A tryptophan on a helix of the target, a NIPSNAP domain-containing protein from Rothia, lay at the site examined here, among aromatic and polar side chains from the neighbouring strands. The binder was a 126-residue nanobody, numbered sequentially along its chain rather than by an antibody scheme. All structures and binding effects were computed, and none was observed experimentally.

Target sequence: MQVELTRFRVRKGQEERAVEWMHFLRQNMDAVEQTLAPEKMYVETIFSEVRDGHMYLYWYSVQEQGAQPVEESEYRVDKEHLRFWREVIDPTFPGEDLTMEVLMMLPDVRKVASG

Starting nanobody: QVQLVESGGGLVQAGGSLRLSCAVSGRTFSTYAMGWFRQAPGKEREFVATIGWRGGFPLYADSVKGRFTISRDTAKNMVFLQMNSLKIEDTALYYCAVGKTAVLDDPRDPDDYEYWGQGTQVTVSS

Computed backbone of the complex, before any changes:
Amino acid sequence: MQVELTRFRVRKGQEERAVEWMHFLRQNMDAVEQTLAPEKMYVETIFSEVRDGHMYLYWYSVQEQGAQPVEESEYRVDKEHLRFWREVIDPTFPGEDLTMEVLMMLPDVRKVASG
Amino acid sequence: QVQLVESGGGLVQAGGSLRLSCAVSGRTFSTYAMGWFRQAPGKEREFVATIGWRGGFPLYADSVKGRFTISRDTAKNMVFLQMNSLKIEDTALYYCAVGKTAVLDDPRDPDDYEYWGQGTQVTVSS
Repeated sequence: MQVELTRFRVRKGQEERAVEWMHFLRQNMDAVEQTLAPEKMYVETIFSEVRDGHMYLYWYSVQEQGAQPVEESEYRVDKEHLRFWREVIDPTFPGEDLTMEVLMMLPDVRKVASG
Repeated sequence: QVQLVESGGGLVQAGGSLRLSCAVSGRTFSTYAMGWFRQAPGKEREFVATIGWRGGFPLYADSVKGRFTISRDTAKNMVFLQMNSLKIEDTALYYCAVGKTAVLDDPRDPDDYEYWGQGTQVTVSS
């Protein structure tokens, strides 16, 4: 099981588009969930923050360790997600992985994620 | 210094398989797209496959789709190319590359990649 937290910066002027992106994901949750199972993505959560005049989006993910990439599927929700990404995420900000120090998880949750 | 080192090339019969590896050192690129390109003698370098952050949205050249699989191990800072059902026309020097960002505007365009390896030779015989 692989647990990650990564932040990306939103392009200046695309903050409203970032909000629209998050709304799109919430409105299309059934379709999004169909993409998570092939990726063996148990949890994906996106957080936002405005700091020092910049908007950031943080991806928190829990995924099966060593999962192989799913054969490409042209899910419509994935295409729209990538379209938003290209418009919203600042490509000059390299993205930052935060260090996971400790994972505290009840045994019952661990069994479901492993199982 | 950023360094990309490809391995796993060699001589193989048509219909066979090889697995290429690319080890990236000097810096972590977990949040960047990674790709494979190839160059046959007398030809231009051509796109083979790309993979995004966390292994998302792999894309393949039409000529290799269904036969090749790109993957990555972010913890080890590595990218791989599993090549099955190899054909004589797959003979080339294979390069791995690090993209300029997590999701590339045009993954088929070599100008979207910033760092390149020296390549590993794949030779497919009849």

In the starting model, the binder's CDR1 met the target loop around G95, CDR2 reached the strands and the helix bearing W85, and CDR3 lay against that helix and P91. Each mutant carried one substitution in the binder and was compared with the incumbent, the best design up to that point.

The first mutant was T31N, in CDR1, where the threonine rested against target F8 and G95 and hydrogen-bonded to the backbone of P94 and G95. Predicted affinity decreased sharply, and the mutant could not be placed reliably on the target. Asparagine can also form hydrogen bonds, but it probably lacked the branched shape and methyl group that let threonine serve both an aromatic ring and a polar backbone.

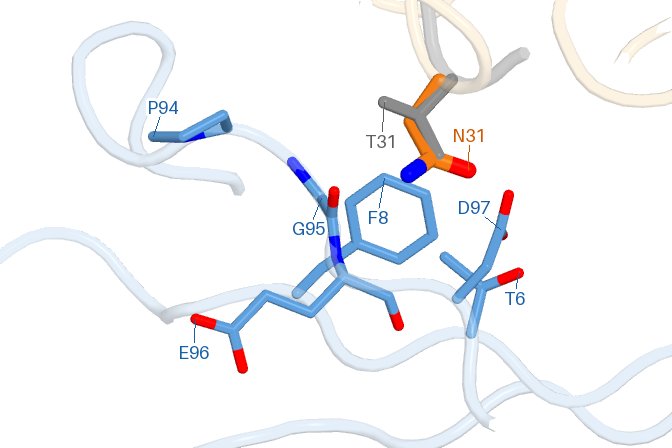
T31N near target F8, P94 and G95, with the old side chain in gray, the new one in orange and target residues in blue. Here and below, any dashes link polar atoms that lie close in one sampled model; only those that persist from model to model count as bonds in the text.

R54H replaced a CDR2 arginine that formed a salt bridge with target E44 and a hydrogen bond with S61. A large decrease in predicted affinity followed, with no dependable binding orientation. Histidine is shorter and mostly uncharged, so it probably could not maintain the ionic pairing.

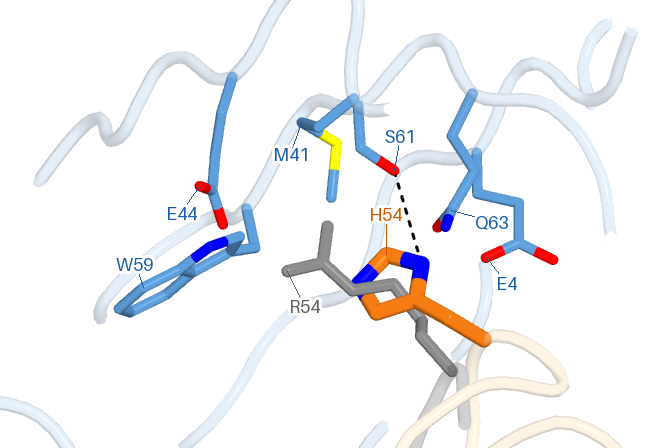
R54H with target E4, E44, W59 and S61.

L104D altered a CDR3 leucine whose backbone hydrogen-bonded to target R86. Predicted affinity decreased greatly, and the modelled complex was uncertain. Although an aspartate might pair with a nearby arginine, the cost of partly shielding its charge from water may have outweighed any such gain.

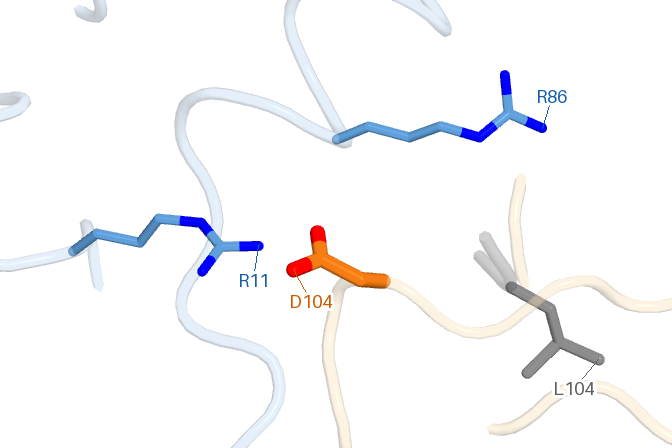
L104D, laid onto the incumbent's pose, with target R11 and R86.

L104Y put an aromatic ring at the same position, again in place of the leucine bonded through its backbone to target R86. The decrease in predicted affinity was large, and no reliable placement emerged. Tyrosine may have been too bulky for the loop to keep its approach to the helix.

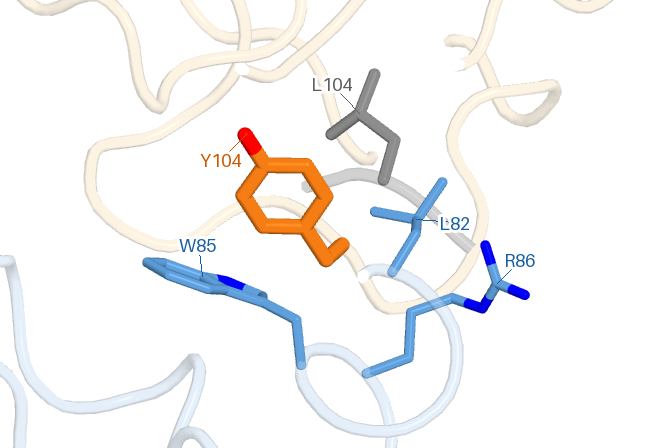
L104Y with target L82, W85 and R86.

G55A added a methyl group to a CDR2 glycine that only grazed target P69. Predicted affinity decreased, though less severely than in the preceding mutants, and the binding orientation was uncertain. So faint a contact did not explain the loss; the loop may have needed a backbone conformation that glycine adopts more easily.

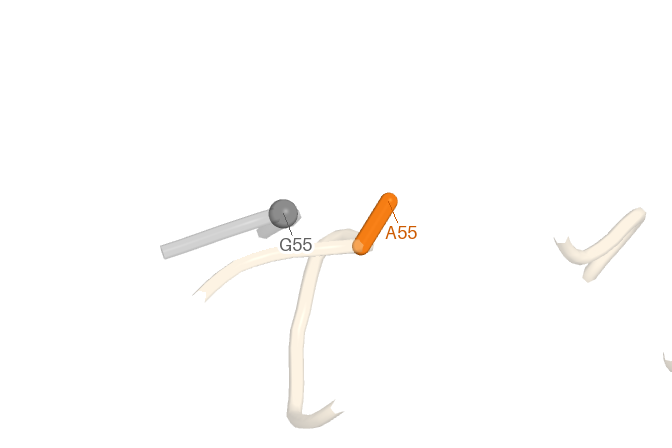
Close-up of G55A, with no target residue near enough to draw.

W53I exchanged the CDR2 tryptophan that nestled among target T6, F8, W59 and W85. This brought a steep decrease in predicted affinity and left no credible model of the complex. Isoleucine is hydrophobic too, but it probably could not span this aromatic cluster as the broad indole ring did.

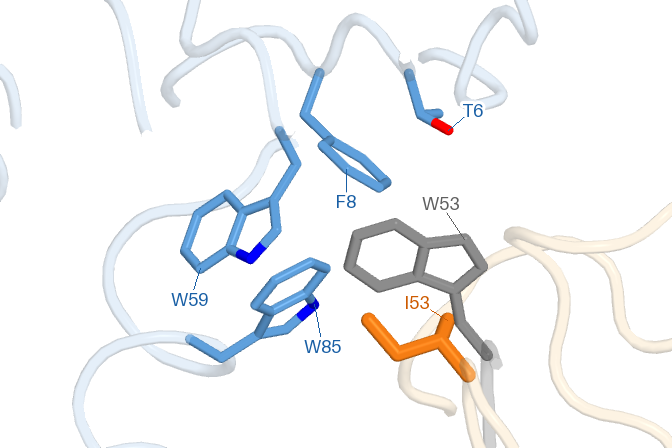
W53I with target T6, F8, W59 and W85.

K100M removed the charge from a CDR3 residue that lightly brushed target P91. Predicted affinity was essentially unchanged, and the starting design remained the incumbent. Methionine made the same marginal contact, suggesting that the charge contributed little at this edge of the interface.

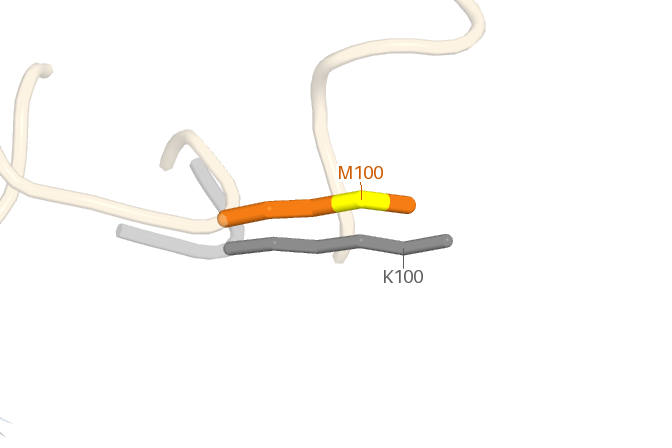
Close-up of K100M, with no target residue near enough to draw.

L104V shortened the CDR3 leucine whose backbone bonded to target R86. Predicted affinity increased, and this mutant became the incumbent. Valine kept the hydrogen bond while contacts shifted elsewhere: binder I51, R54 and P58 gained packing against target V70, S61 and E72, respectively, and binder Y32, F57 and V103 lost it against P94, D78 and R86. Taken with the aspartate and tyrosine results, this suggested that a compact, nonpolar side chain let the nanobody settle more favorably.

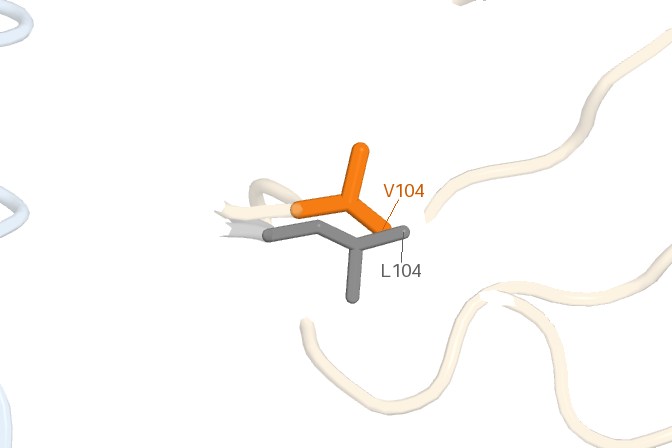
Close-up of L104V, with no target residue near enough to draw.

Y32F, made on the L104V background, removed the hydroxyl from a CDR1 tyrosine that now only skimmed target P94. There was no appreciable change in predicted affinity, and the substitution was not kept. Phenylalanine skimmed the same proline, so the hydroxyl appeared dispensable.

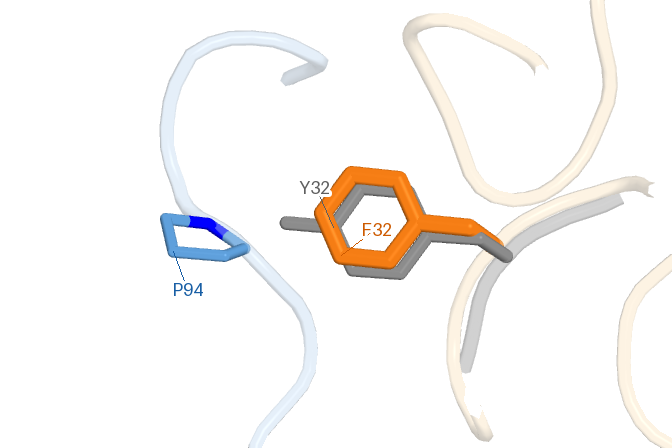
Y32F with target P94.

R54F returned to the CDR2 arginine, which in the incumbent formed a salt bridge with target E4 and hydrogen bonds with T6, S61 and the W59 backbone, while lying against E4, W59 and S61. Predicted affinity decreased sharply, with no trustworthy pose. Phenylalanine offers neither charge nor hydrogen-bond donors. Together with the histidine result, this pointed to a need for a long, positively charged side chain over the acidic strands.

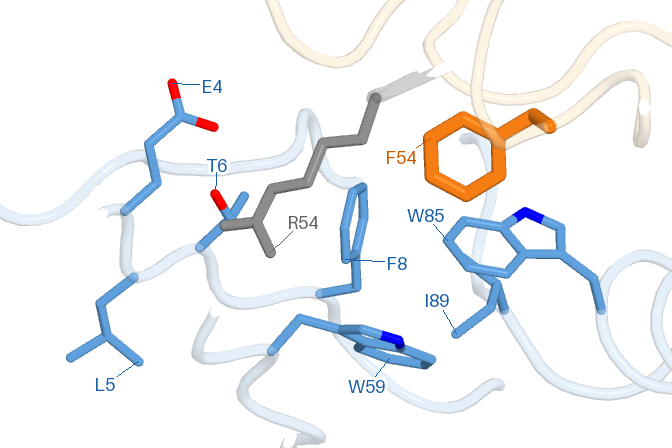
R54F, laid onto the incumbent's pose, with target E4, T6, F8 and W59.

G56Y introduced a large side chain at a CDR2 glycine that had no persistent contact with the target. The result was an increase in predicted affinity, making L104V+G56Y the incumbent. The tyrosine lay against target M41, E44 and W59 and hydrogen-bonded to E44. It probably filled unused space, with its ring covering nonpolar surface and its hydroxyl suiting the glutamate.

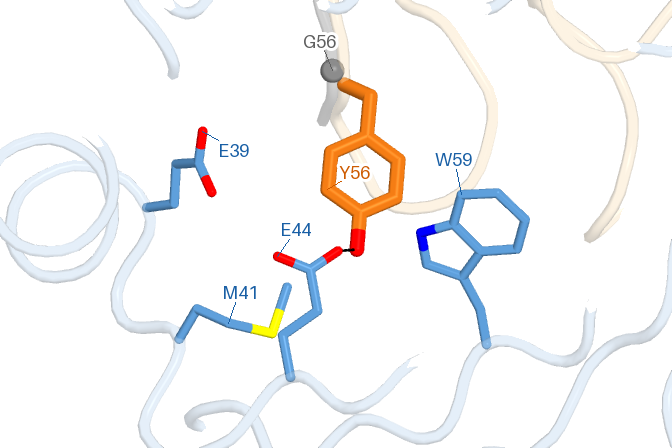
G56Y with target E39, M41, E44 and W59.

D112E lengthened an acidic CDR3 residue that made no lasting contact with the target. Predicted affinity stayed about level, and the incumbent was retained. The glutamate likewise found no partner. Binder R54 and Y56 both lost their packing against target W59, apparently at little cost.

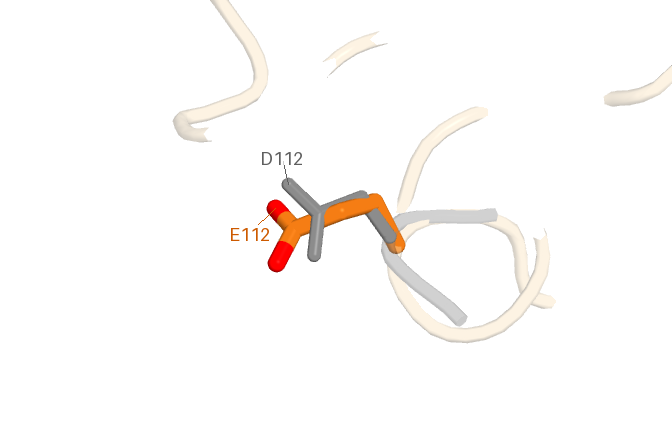
Close-up of D112E, with no target residue near enough to draw.

F57V replaced the CDR2 phenylalanine that leaned on H81 and L82 of the target helix. Predicted affinity decreased substantially, and the complex could not be modelled with confidence. Valine preserved the nonpolar character but was probably too short to cover the helix surface.

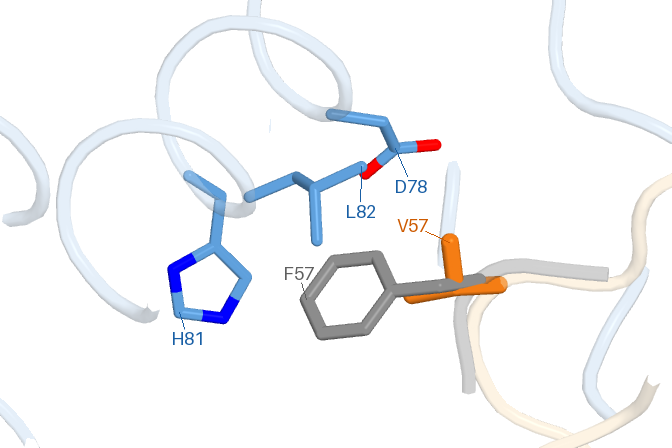
F57V, laid onto the incumbent's pose, with target D78, H81 and L82.

I51V trimmed a methyl group from the CDR2 isoleucine in contact with target V70. Predicted affinity increased, and L104V+G56Y+I51V became the incumbent. The valine made only glancing contact with V70, binder R54 lost packing against target E4 and W59, and binder Y56 lost it against W59. These losses did not account for the gain, although the smaller residue may have eased the fit of the target loop.

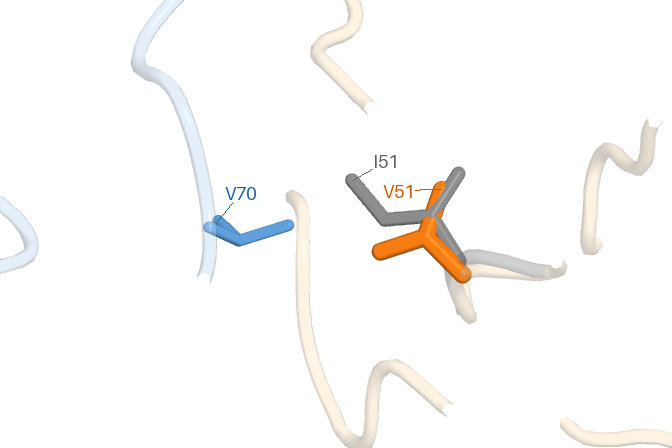
I51V with target V70.

F57H substituted a polar ring for the CDR2 phenylalanine, which by then contacted target H81, L82 and W85. A large decrease in predicted affinity resulted, and no pose was dependable. Since neither valine nor histidine was tolerated, the position appeared to need both size and hydrophobicity.

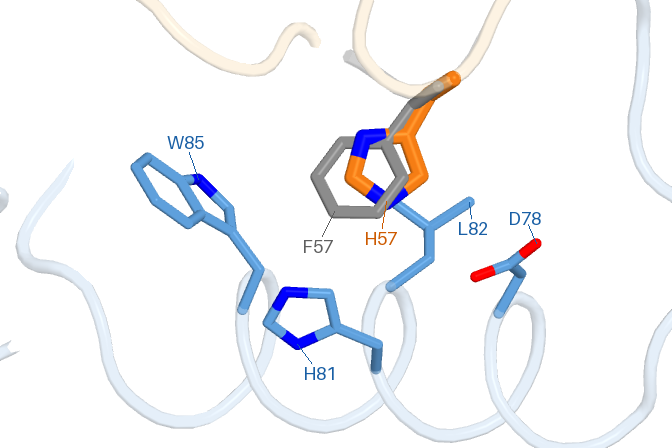
F57H, laid onto the incumbent's pose, with target D78, H81, L82 and W85.

The best design overall was I51V+G56Y+L104V. Its predicted affinity was far higher than that of the starting nanobody, and its interface was modelled with moderate confidence.

Final nanobody: QVQLVESGGGLVQAGGSLRLSCAVSGRTFSTYAMGWFRQAPGKEREFVATVGWRGYFPLYADSVKGRFTISRDTAKNMVFLQMNSLKIEDTALYYCAVGKTAVVDDPRDPDDYEYWGQGTQVTVSS

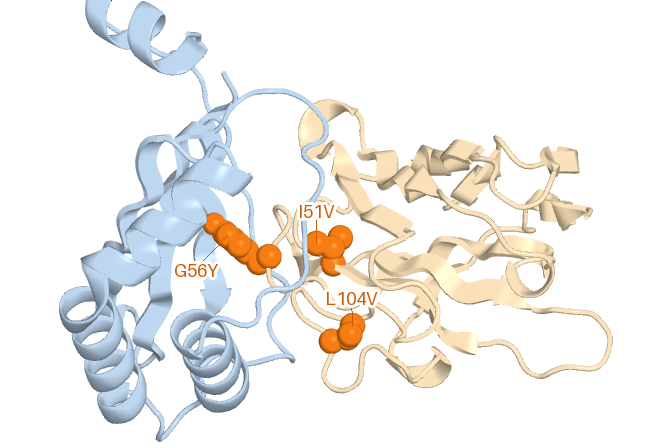
The whole final complex, with the target in pale blue, the binder in pale orange and the side chains that differ from the start as orange spheres.

The predictions favored an interface centered on CDR2. Binder W53 supplied a broad aromatic ring for target T6, F8, W59 and W85, and binder F57 a large hydrophobic ring for H81, L82 and W85. Binder R54 provided reach, positive charge and hydrogen bonds for target E4, T6 and S61, while a tyrosine at 56 covered target M41 and bonded to E44. On either side, threonine was favored at binder position 31, against target G95, and a compact nonpolar residue at 104, whose backbone bonded to target R86. Valine was preferred to isoleucine at 51. The binder framework also lined the target loop from G66 to E72, including a salt bridge between binder K65 and target E72, but these contacts were not tested by substitution.

The conservative substitutions at binder positions 32, 100 and 112 made little difference to predicted affinity. The predictions argued against shrinking the rings at 53 or 57, making 57 polar, replacing R54 with a neutral ring, exchanging T31 for asparagine, adding a side chain at G55, and placing an acidic or bulky aromatic residue at 104.